The starting design is a 120-residue nanobody (VHH) modelled against RsmD, a 16S rRNA (guanine(966)-N(2))-methyltransferase from a Bacillota bacterium.

Target sequence: MRIITGTAKGHRLKSLKGQQTRPTADRVKEAVFNVLNPVIAGSHFLDLFAGTGNVGIEALSRGAEYAIFIDENPAACQVIKENLEKTRLLDRAEVYRQDARRAIEILSRRGKQFTLIFVDPPYRQGLVEPVLRLIDQNNLLVQAGWIIVESGANEQLPETVGRLSLFRRATYGDTRISYYQLGGVSPLANQRGEDRRMI

Starting nanobody: EVQLAESGGGLVEPGGSLRLSCAASGRGFRIIFMGWGRQAPGKQRELVATINSRGGTFYVDSVKGRFTISRDNAKNTVYLQMNSLKPEDTAVYYCNAVFSRNRRIVGQSWGQGTQVTVSS

Computed backbone of the complex, before any changes:
């Protein structure tokens, strides 16, 4: 895998020996980041099933302000750190060895929020909907933010999960990319000033 | 704190035009992006268009070619030029901004909303 665009363009990323999950192909990654182009600069990015850091490092290279990488595999976390060092992006990143669902709760308690969240769990293990529900319940996504889900092309994903709504979907061979936005914010919630203290 | 001030909504016939504006004011924060969302009766709020600090724009498919978002960074103001309006564009339009400090999101705001009604 290589960085396609940005400050780290052309760097080849170290991968995991004997990796059993398919990394996001360069072609699929390019298509995703073309969609993300208007929102990537200055973004706060969460790579929730980070693997080698392929997607999150691309985001940083294209001008994301900050990225957090989550993976439960200690070897993956070490590879992510090495790749961040190689691309000189480590000072804009945090890497945590943690289960994704537990990480969502911890990040929420630490007051972290994100404008873009990438969700790429192992295919066909029923992990997408529970993870989306936890992201929604824990308010990790800013109200105008996006969640990007990578899944198998024949996986059925819900059109809504809590306040999240599917607004775009594209299929690339046997890979499907689904884009969710946070909707459903009532005018009464704004009037009560839920972001008054934060502003 | 960042405050958002919206204007420009109204009633317009199909095919007509409106221009929305939203000024953000505040200090000590960096505005990551600004944009517009809309909420039609009985539906969830959806993003319509966004613009980042480098001028990159995004539009949902239903408004591409008809709506143009622009930004005056000196005034922290975002505009939405809406042309060729259709009845399905009827909604309350909300301005949005996301703010950071020290590489951490410290807040986000939606404005109070401005009604756009497209009807004969």
């Amino acid at each position: 895998m290589r960085i396609i665009t940005g400050t780290a363009k052309g760097h080849r990323l170290k991968s995991l020996k004997g990796q059993q999950t398919r990394p996001t192909a360069d072609r699929v990654k390019e298509a995703v980041f073309n969609v993300l182009n208007p929102v990537i600069a200055g973004s706060h990015f969460l790579d929730l099933f980070a693997g080698t850091g392929n997607v999150g490092i691309e985001a940083l290279s294209r001008g994301a302000e900050y990225a957090i990488f989550i993976d439960e595999n200690p070897a993956a976390c070490q590879v992510i750190k090495e790749n961040l060092e190689k691309t000189r992006l480590l000072d804009r990143a945090e890497v945590y060895r943690q289960d994704a669902r537990r990480a969502i709760e911890i990040l929420s308690r630490r007051g972290k929020q994100f404008t873009l969240i990438f969700v790429d769990p192992p295919y066909r293990q029923g992990l997408v909907e529970p993870v989306l529900r936890l992201i929604d319940q824990n308010n990790l996504l800013v109200q105008a933010g996006w969640i990007i889900v990578e899944s198998g092309a024949n996986e059925q994903l819900p059109e809504t999960v809590g306040r999240l709504s599917l607004f775009r979907r594209a299929t690339y061979g046997d890979t499907r990319i689904s884009y969710y936005q946070l909707g459903g914010v009532s005018p009464l919630a704004n009037q009560r000033g839920e972001d008054r203290r934060m502003i | 704190e960042v405050q958002l001030a919206e204007s420009g909504g109204g009633l317009v016939e199909p095919g007509g035009s409106l221009r929305l504006s939203c000024a953000a004011s505040g200090r000590g924060f960096r505005i990551i992006f600004m944009g517009w969302g809309r909420q039609a009766p009985g539906k969830q709020r959806e993003l319509v268009a966004t613009i980042n600090s480098r001028g990159g724009t995004f539009y949902v498919d239903s408004v591409k070619g008809r709506f143009t978002i622009s930004r005056d960074n000196a005034k922290n103001t975002v505009y939405l030029q809406m042309n060729s309006l259709k009845p399905e564009d009827t909604a309350v339009y909300y301005c949005n901004a996301v703010f950071s400090r020290n590489r951490r999101i410290v807040g986000q705001s939606w404005g109070q909303g401005t009604q756009v009604t497209v009807s004969s």

All structures and effects here come from computational prediction, not measurement. Residues are numbered sequentially along each chain, without an antibody numbering scheme.

In the nanobody's CDR3, Ile105 lies against target His44, Gln113, Phe114 and Val142, with Val98 and Gln108 also meeting Val142, while Arg103 and Arg104 hydrogen-bond to the target backbone. In CDR1, Arg30 forms a salt bridge with target Glu65, and Phe33 covers target Thr115 and Ala144. CDR2 runs along the target loop from Pro38 to Ala41 and reaches target Trp146. The framework takes part too, with Gln44 and Arg45 beside target Gly183 to Val185, and Trp110 hydrogen-bonded to target Gln143.

Each trial makes one mutation in the parent, meaning the best design so far.

## Trial 1: p.Gly56Val

Applied to the starting design, p.Gly56Val is predicted to yield a far looser binder. Gly56 in CDR2 only grazes target Pro38, whereas valine presses against it. The nanobody shifts, and its Trp110 loses the hydrogen bond to target Gln143, suggesting that there is little room for a branched side chain here. The parent stays.

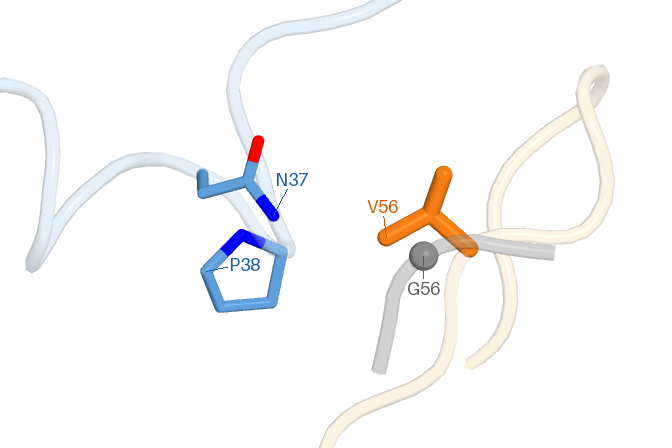
Close-up of p.Gly56Val, with the old residue in gray, the new one in orange and target Asn37 and Pro38 in blue. Throughout, dashed lines are the polar contacts of just the one model drawn; the text counts only contacts that most of the models share.

## Trial 2: p.Gly56Met

The p.Gly56Met mutant is expected to bind less avidly than the parent. Methionine also rests on target Pro38 and costs the same Trp110 hydrogen bond, though the pose holds. Its flexibility may explain why it does less harm than valine, but neither matches glycine, which is retained.

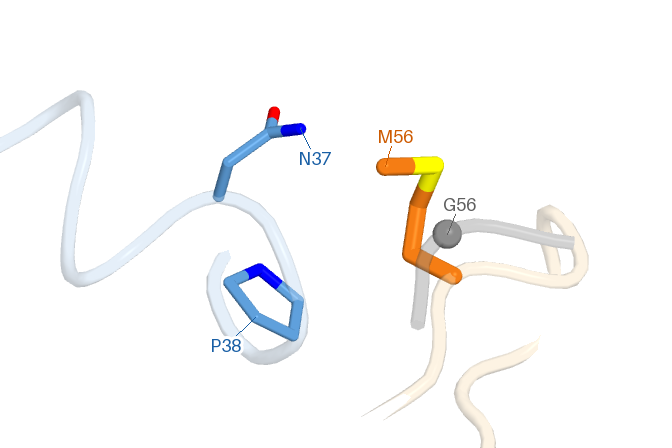
The p.Gly56Met mutation beside target Asn37 and Pro38.

## Trial 3: p.Arg54Gly

The mutation p.Arg54Gly strengthens predicted binding. Arg54 in CDR2 leans on target Ala41, which glycine scarcely reaches. The nanobody repositions, however, and Ser100 in CDR3 gains a hydrogen bond to target Glu65. Removing the long side chain may let the binder settle more favorably overall. This variant becomes the parent.

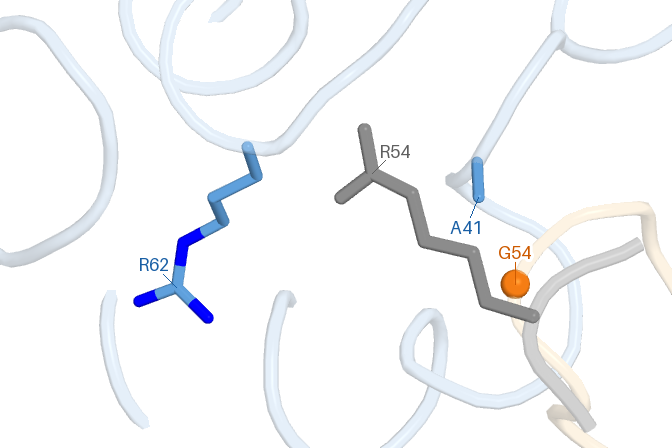
The p.Arg54Gly mutation with target Ala41 and Arg62.

## Trial 4: p.Gln108Asp

Variant p.Gln108Asp shows a computed gain in affinity. At this CDR3 position, both residues lie against target Val142 and Gln143 and hydrogen-bond to the Gln143 backbone, so the contacts do not explain the gain. Aspartate is shorter and might make that bond with less loss of flexibility. The mutation is carried forward.

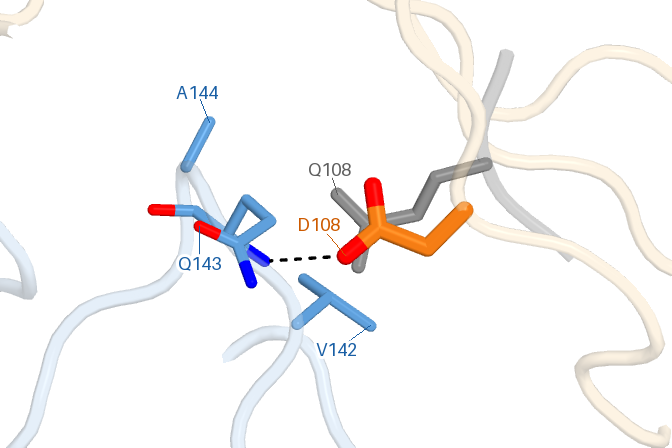
The p.Gln108Asp mutation alongside target Val142, Gln143 and Ala144.

## Trial 5: p.Phe33Leu

For p.Phe33Leu, the prediction is an improvement. In the parent, this CDR1 phenylalanine touches target Thr115, Val142 and Ala144. Leucine keeps only Ala144, and binder Phe58 also loses contact with target Pro38. A smaller hydrophobic side chain may sit more comfortably here despite covering less surface. Leu33 joins Gly54 and Asp108 in the parent.

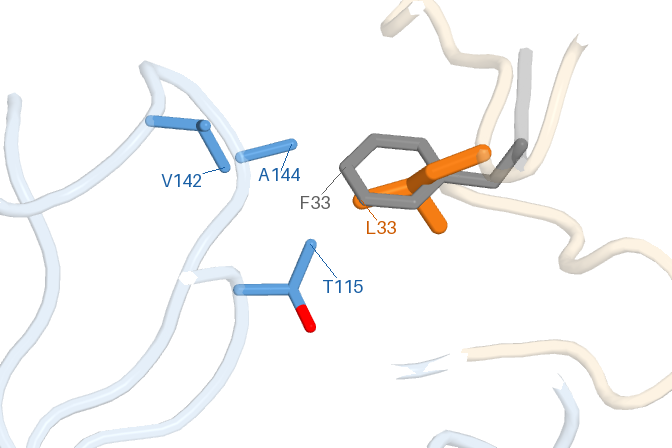
The p.Phe33Leu mutation with target Thr115, Val142 and Ala144.

## Trial 6: p.Thr57Ser

The binder receives p.Thr57Ser, and modelled binding is essentially unchanged. Threonine and serine both just brush target Pro38, so the methyl group removed from this CDR2 residue probably contributes little. The parent keeps Thr57.

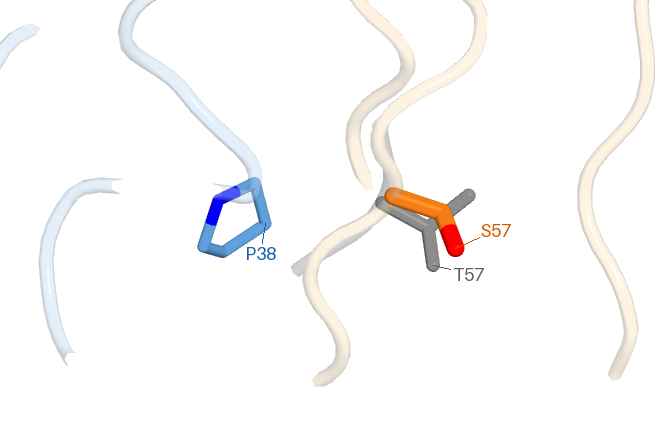
The p.Thr57Ser mutation near target Pro38.

## Trial 7: p.Leu33Trp

Introducing p.Leu33Trp yields a much looser binder in the prediction. Where leucine meets only target Ala144, tryptophan also reaches target Val39, Thr115, Val142 and Gly145. Since leucine outperforms phenylalanine too, the added contacts plausibly reflect crowding by a large, rigid ring. Leu33 stays.

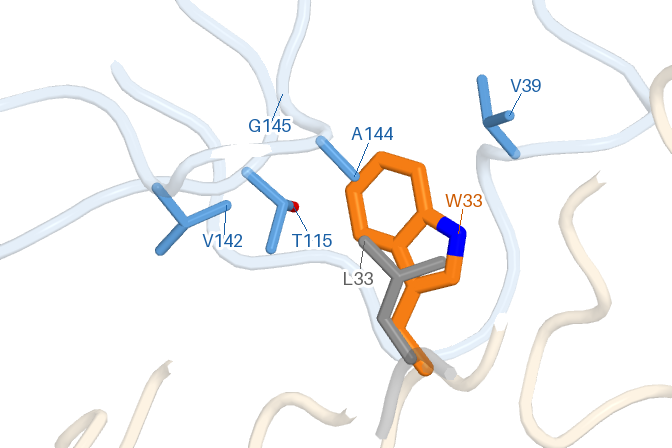
The p.Leu33Trp mutation among target Val39, Thr115, Val142, Ala144 and Gly145.

## Trial 8: p.Asp108Ser

The p.Asp108Ser mutant is predicted to bind far less avidly than the parent. Aspartate nestles against target Val142 and Gln143 and bonds to the latter's backbone, while serine makes no lasting contact and the nanobody moves. Serine is capable of hydrogen bonding but is probably too short to span this gap. The mutation is dropped.

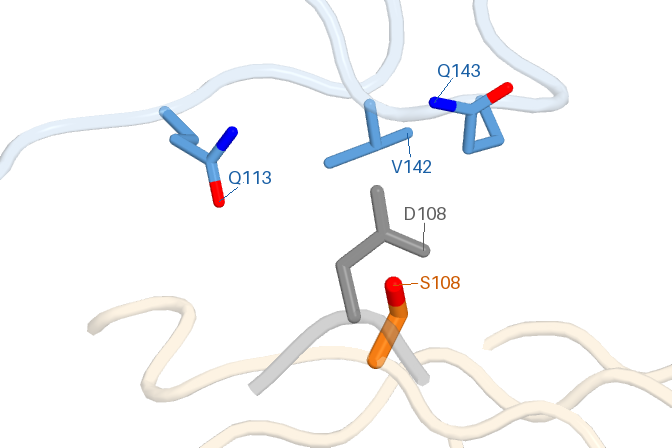
The p.Asp108Ser mutation with target Gln113, Val142 and Gln143.

## Trial 9: p.Arg104Lys

The mutation p.Arg104Lys leaves predicted binding about the same. Arg104 in CDR3 hydrogen-bonds to the backbone of target Arg110 and sits near the similarly charged target Lys112. Lysine keeps the bond without that close approach, but brings no evident benefit. Arg104 remains.

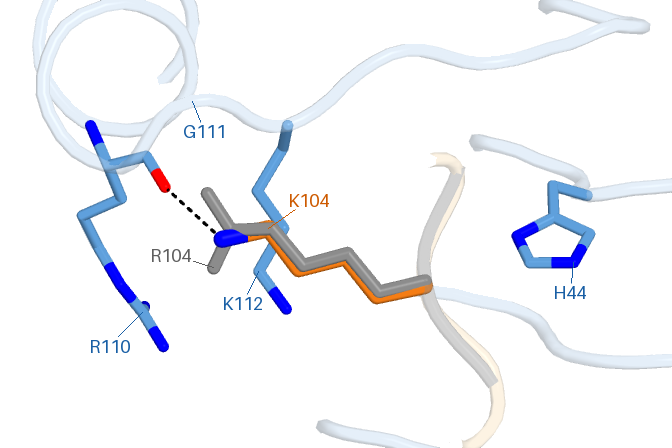
The p.Arg104Lys mutation with target His44, Arg110, Gly111 and Lys112.

## Trial 10: p.Arg103Leu

Variant p.Arg103Leu shows no appreciable change in computed affinity. Arg103 in CDR3 lies along target Tyr66 and Arg92 and hydrogen-bonds to the backbone of target Asp91. Leucine gives up that bond and rests against target Glu65 and Tyr66. Nonpolar contact with the tyrosine, which both can offer, may be sufficient. The parent is kept.

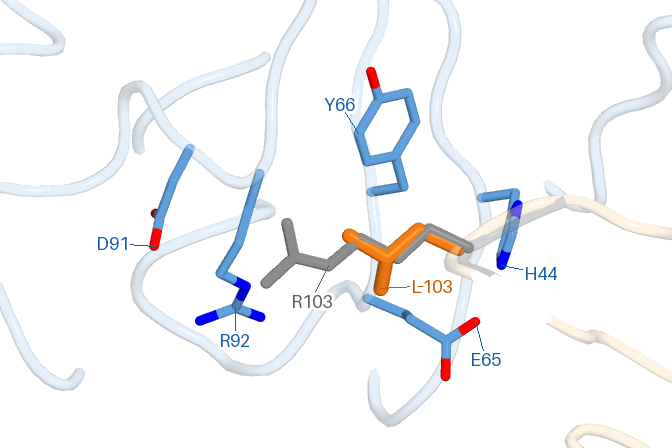
The p.Arg103Leu mutation with target His44, Glu65, Tyr66, Asp91 and Arg92.

## Trial 11: p.Arg104Gln

For p.Arg104Gln, the prediction is a neutral change. Glutamine loses arginine's bond to the target Arg110 backbone, and instead touches and hydrogen-bonds to target Lys112. Replacing a like charge with a polar partner looks helpful, but the gain and loss may cancel, or the position may matter little. The mutation is not adopted.

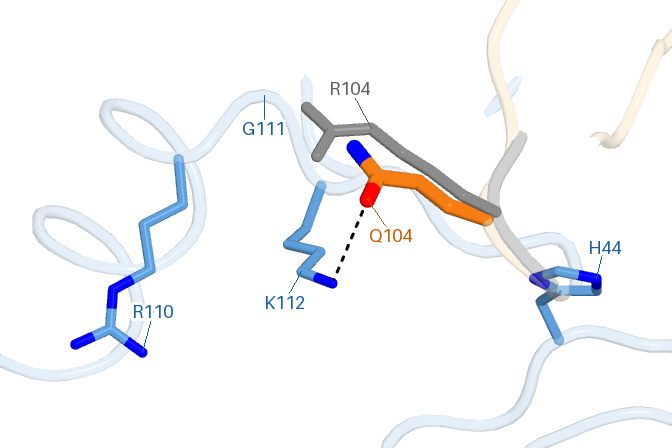
The p.Arg104Gln mutation with target His44, Arg110, Gly111 and Lys112.

## Trial 12: p.Thr57Asp

The next mutation is p.Thr57Asp, and the expected outcome for binding is no real change. The pose moves, yet aspartate, like threonine, only skims target Pro38. Together with the serine result, this suggests a tolerant position at the rim of the interface. Thr57 stays.

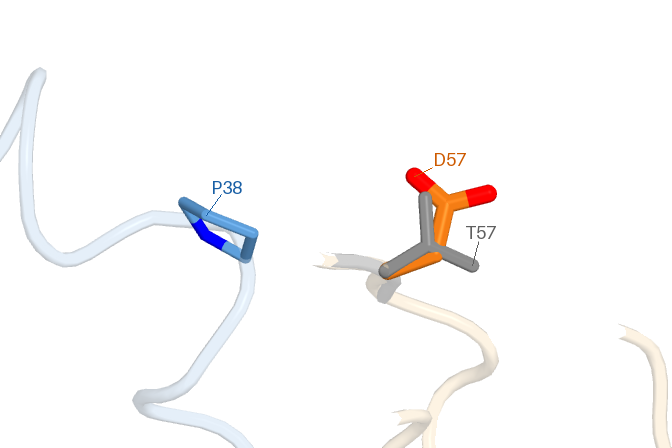
The p.Thr57Asp mutation near target Pro38.

## Trial 13: p.Phe58Tyr

Applied to the parent, p.Phe58Tyr yields a binder predicted to be roughly equivalent. Phe58 in CDR2 contacts target Trp146 and Phe167, while tyrosine retains only Trp146. Preserving an aromatic ring against the tryptophan may be what makes the swap harmless. The parent keeps Phe58.

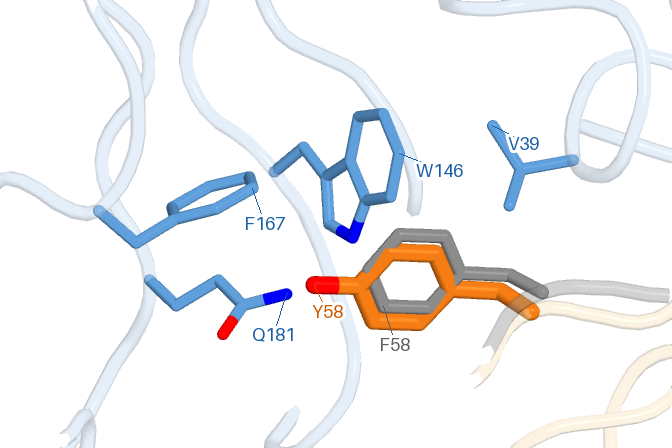
The p.Phe58Tyr mutation with target Val39, Trp146, Phe167 and Gln181.

## Trial 14: p.Asp108Tyr

The p.Asp108Tyr mutant is expected to bind much less avidly than the parent. Tyrosine still touches target Gln143 but lacks aspartate's bond to its backbone and the contact with target Val142. The nanobody shifts, and its Asn52 loses a hydrogen bond to the target Ala41 backbone. The ring is probably too bulky for this snug polar site, and Asp108 stays.

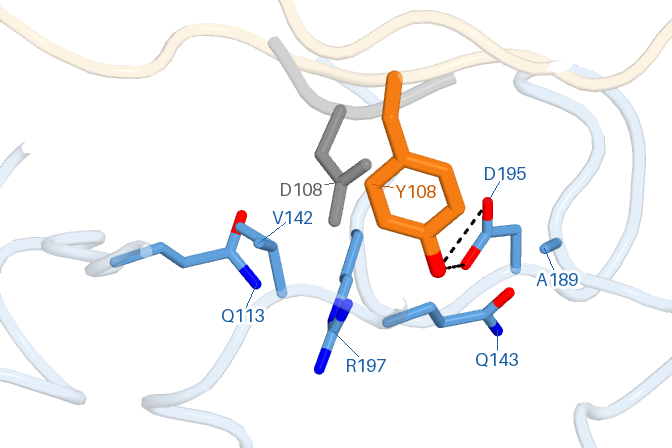
The p.Asp108Tyr mutation with target Gln113, Val142, Gln143, Ala189, Asp195 and Arg197.

## Trial 15: p.Thr50Trp

The mutation p.Thr50Trp greatly weakens modelled binding. Thr50 in CDR2 makes only glancing contact with target Ala144, whereas tryptophan extends to target Val39 and Trp146. The pose changes, bringing binder Ile32 against target Gly42, while binder Asn52 loses both its contact and its hydrogen bond with target Ala41. The added bulk seems to lever that part of CDR2 away from the target. The parent stands.

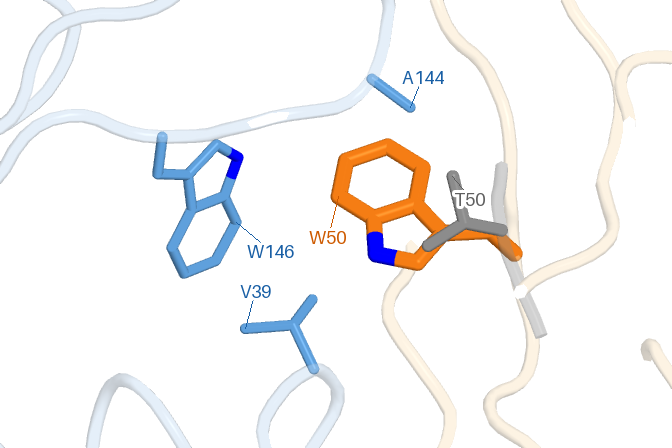
The p.Thr50Trp mutation with target Val39, Ala144 and Trp146.

## The resulting design

The best design carries p.Phe33Leu, p.Arg54Gly and p.Gln108Asp. It is predicted to bind far better than the starting nanobody, and its interface is modelled with confidence.

Final sequence: EVQLAESGGGLVEPGGSLRLSCAASGRGFRIILMGWGRQAPGKQRELVATINSGGGTFYVDSVKGRFTISRDNAKNTVYLQMNSLKPEDTAVYYCNAVFSRNRRIVGDSWGQGTQVTVSS

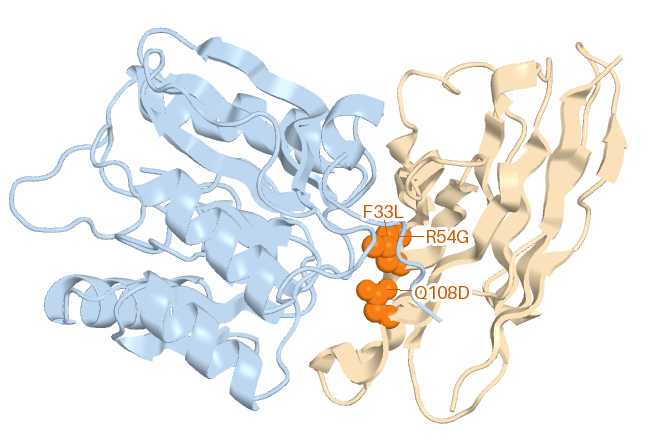
The whole final complex, with the target in pale blue, the binder in pale orange and the changes at positions 33, 54 and 108 as orange spheres.

## What this target wants from a binder

The predictions favor a close fit around the target loop from Val142 to Ala144. Binder Val98 and Ile105 supply nonpolar contact with Val142, Trp110 meets Gln143, and Leu33 and Leu47 cover Ala144. At binder position 33, leucine is preferred to either aromatic residue tried. Position 108 appears to need a polar side chain that can hydrogen-bond to the target Gln143 backbone: aspartate does best, glutamine also makes the bond, and serine and tyrosine lose it at great predicted cost.

Along target Pro38 to Ala41, the predictions favor a compact CDR2, with glycine at 54 and 56 and threonine over tryptophan at 50. In the final model, binder Asn52 hydrogen-bonds to this loop's backbone, and binder Arg30 and Ser100 make polar contacts with target Glu65, though none of these binder positions is varied.

There is more latitude elsewhere on the binder. Position 58 accepts phenylalanine or tyrosine against target Trp146, and positions 57, 103 and 104 tolerate the substitutions tried.

The main thing to avoid is extra bulk at binder positions 33, 50 and 56, where the larger side chains tried touch more of the target yet weaken predicted binding.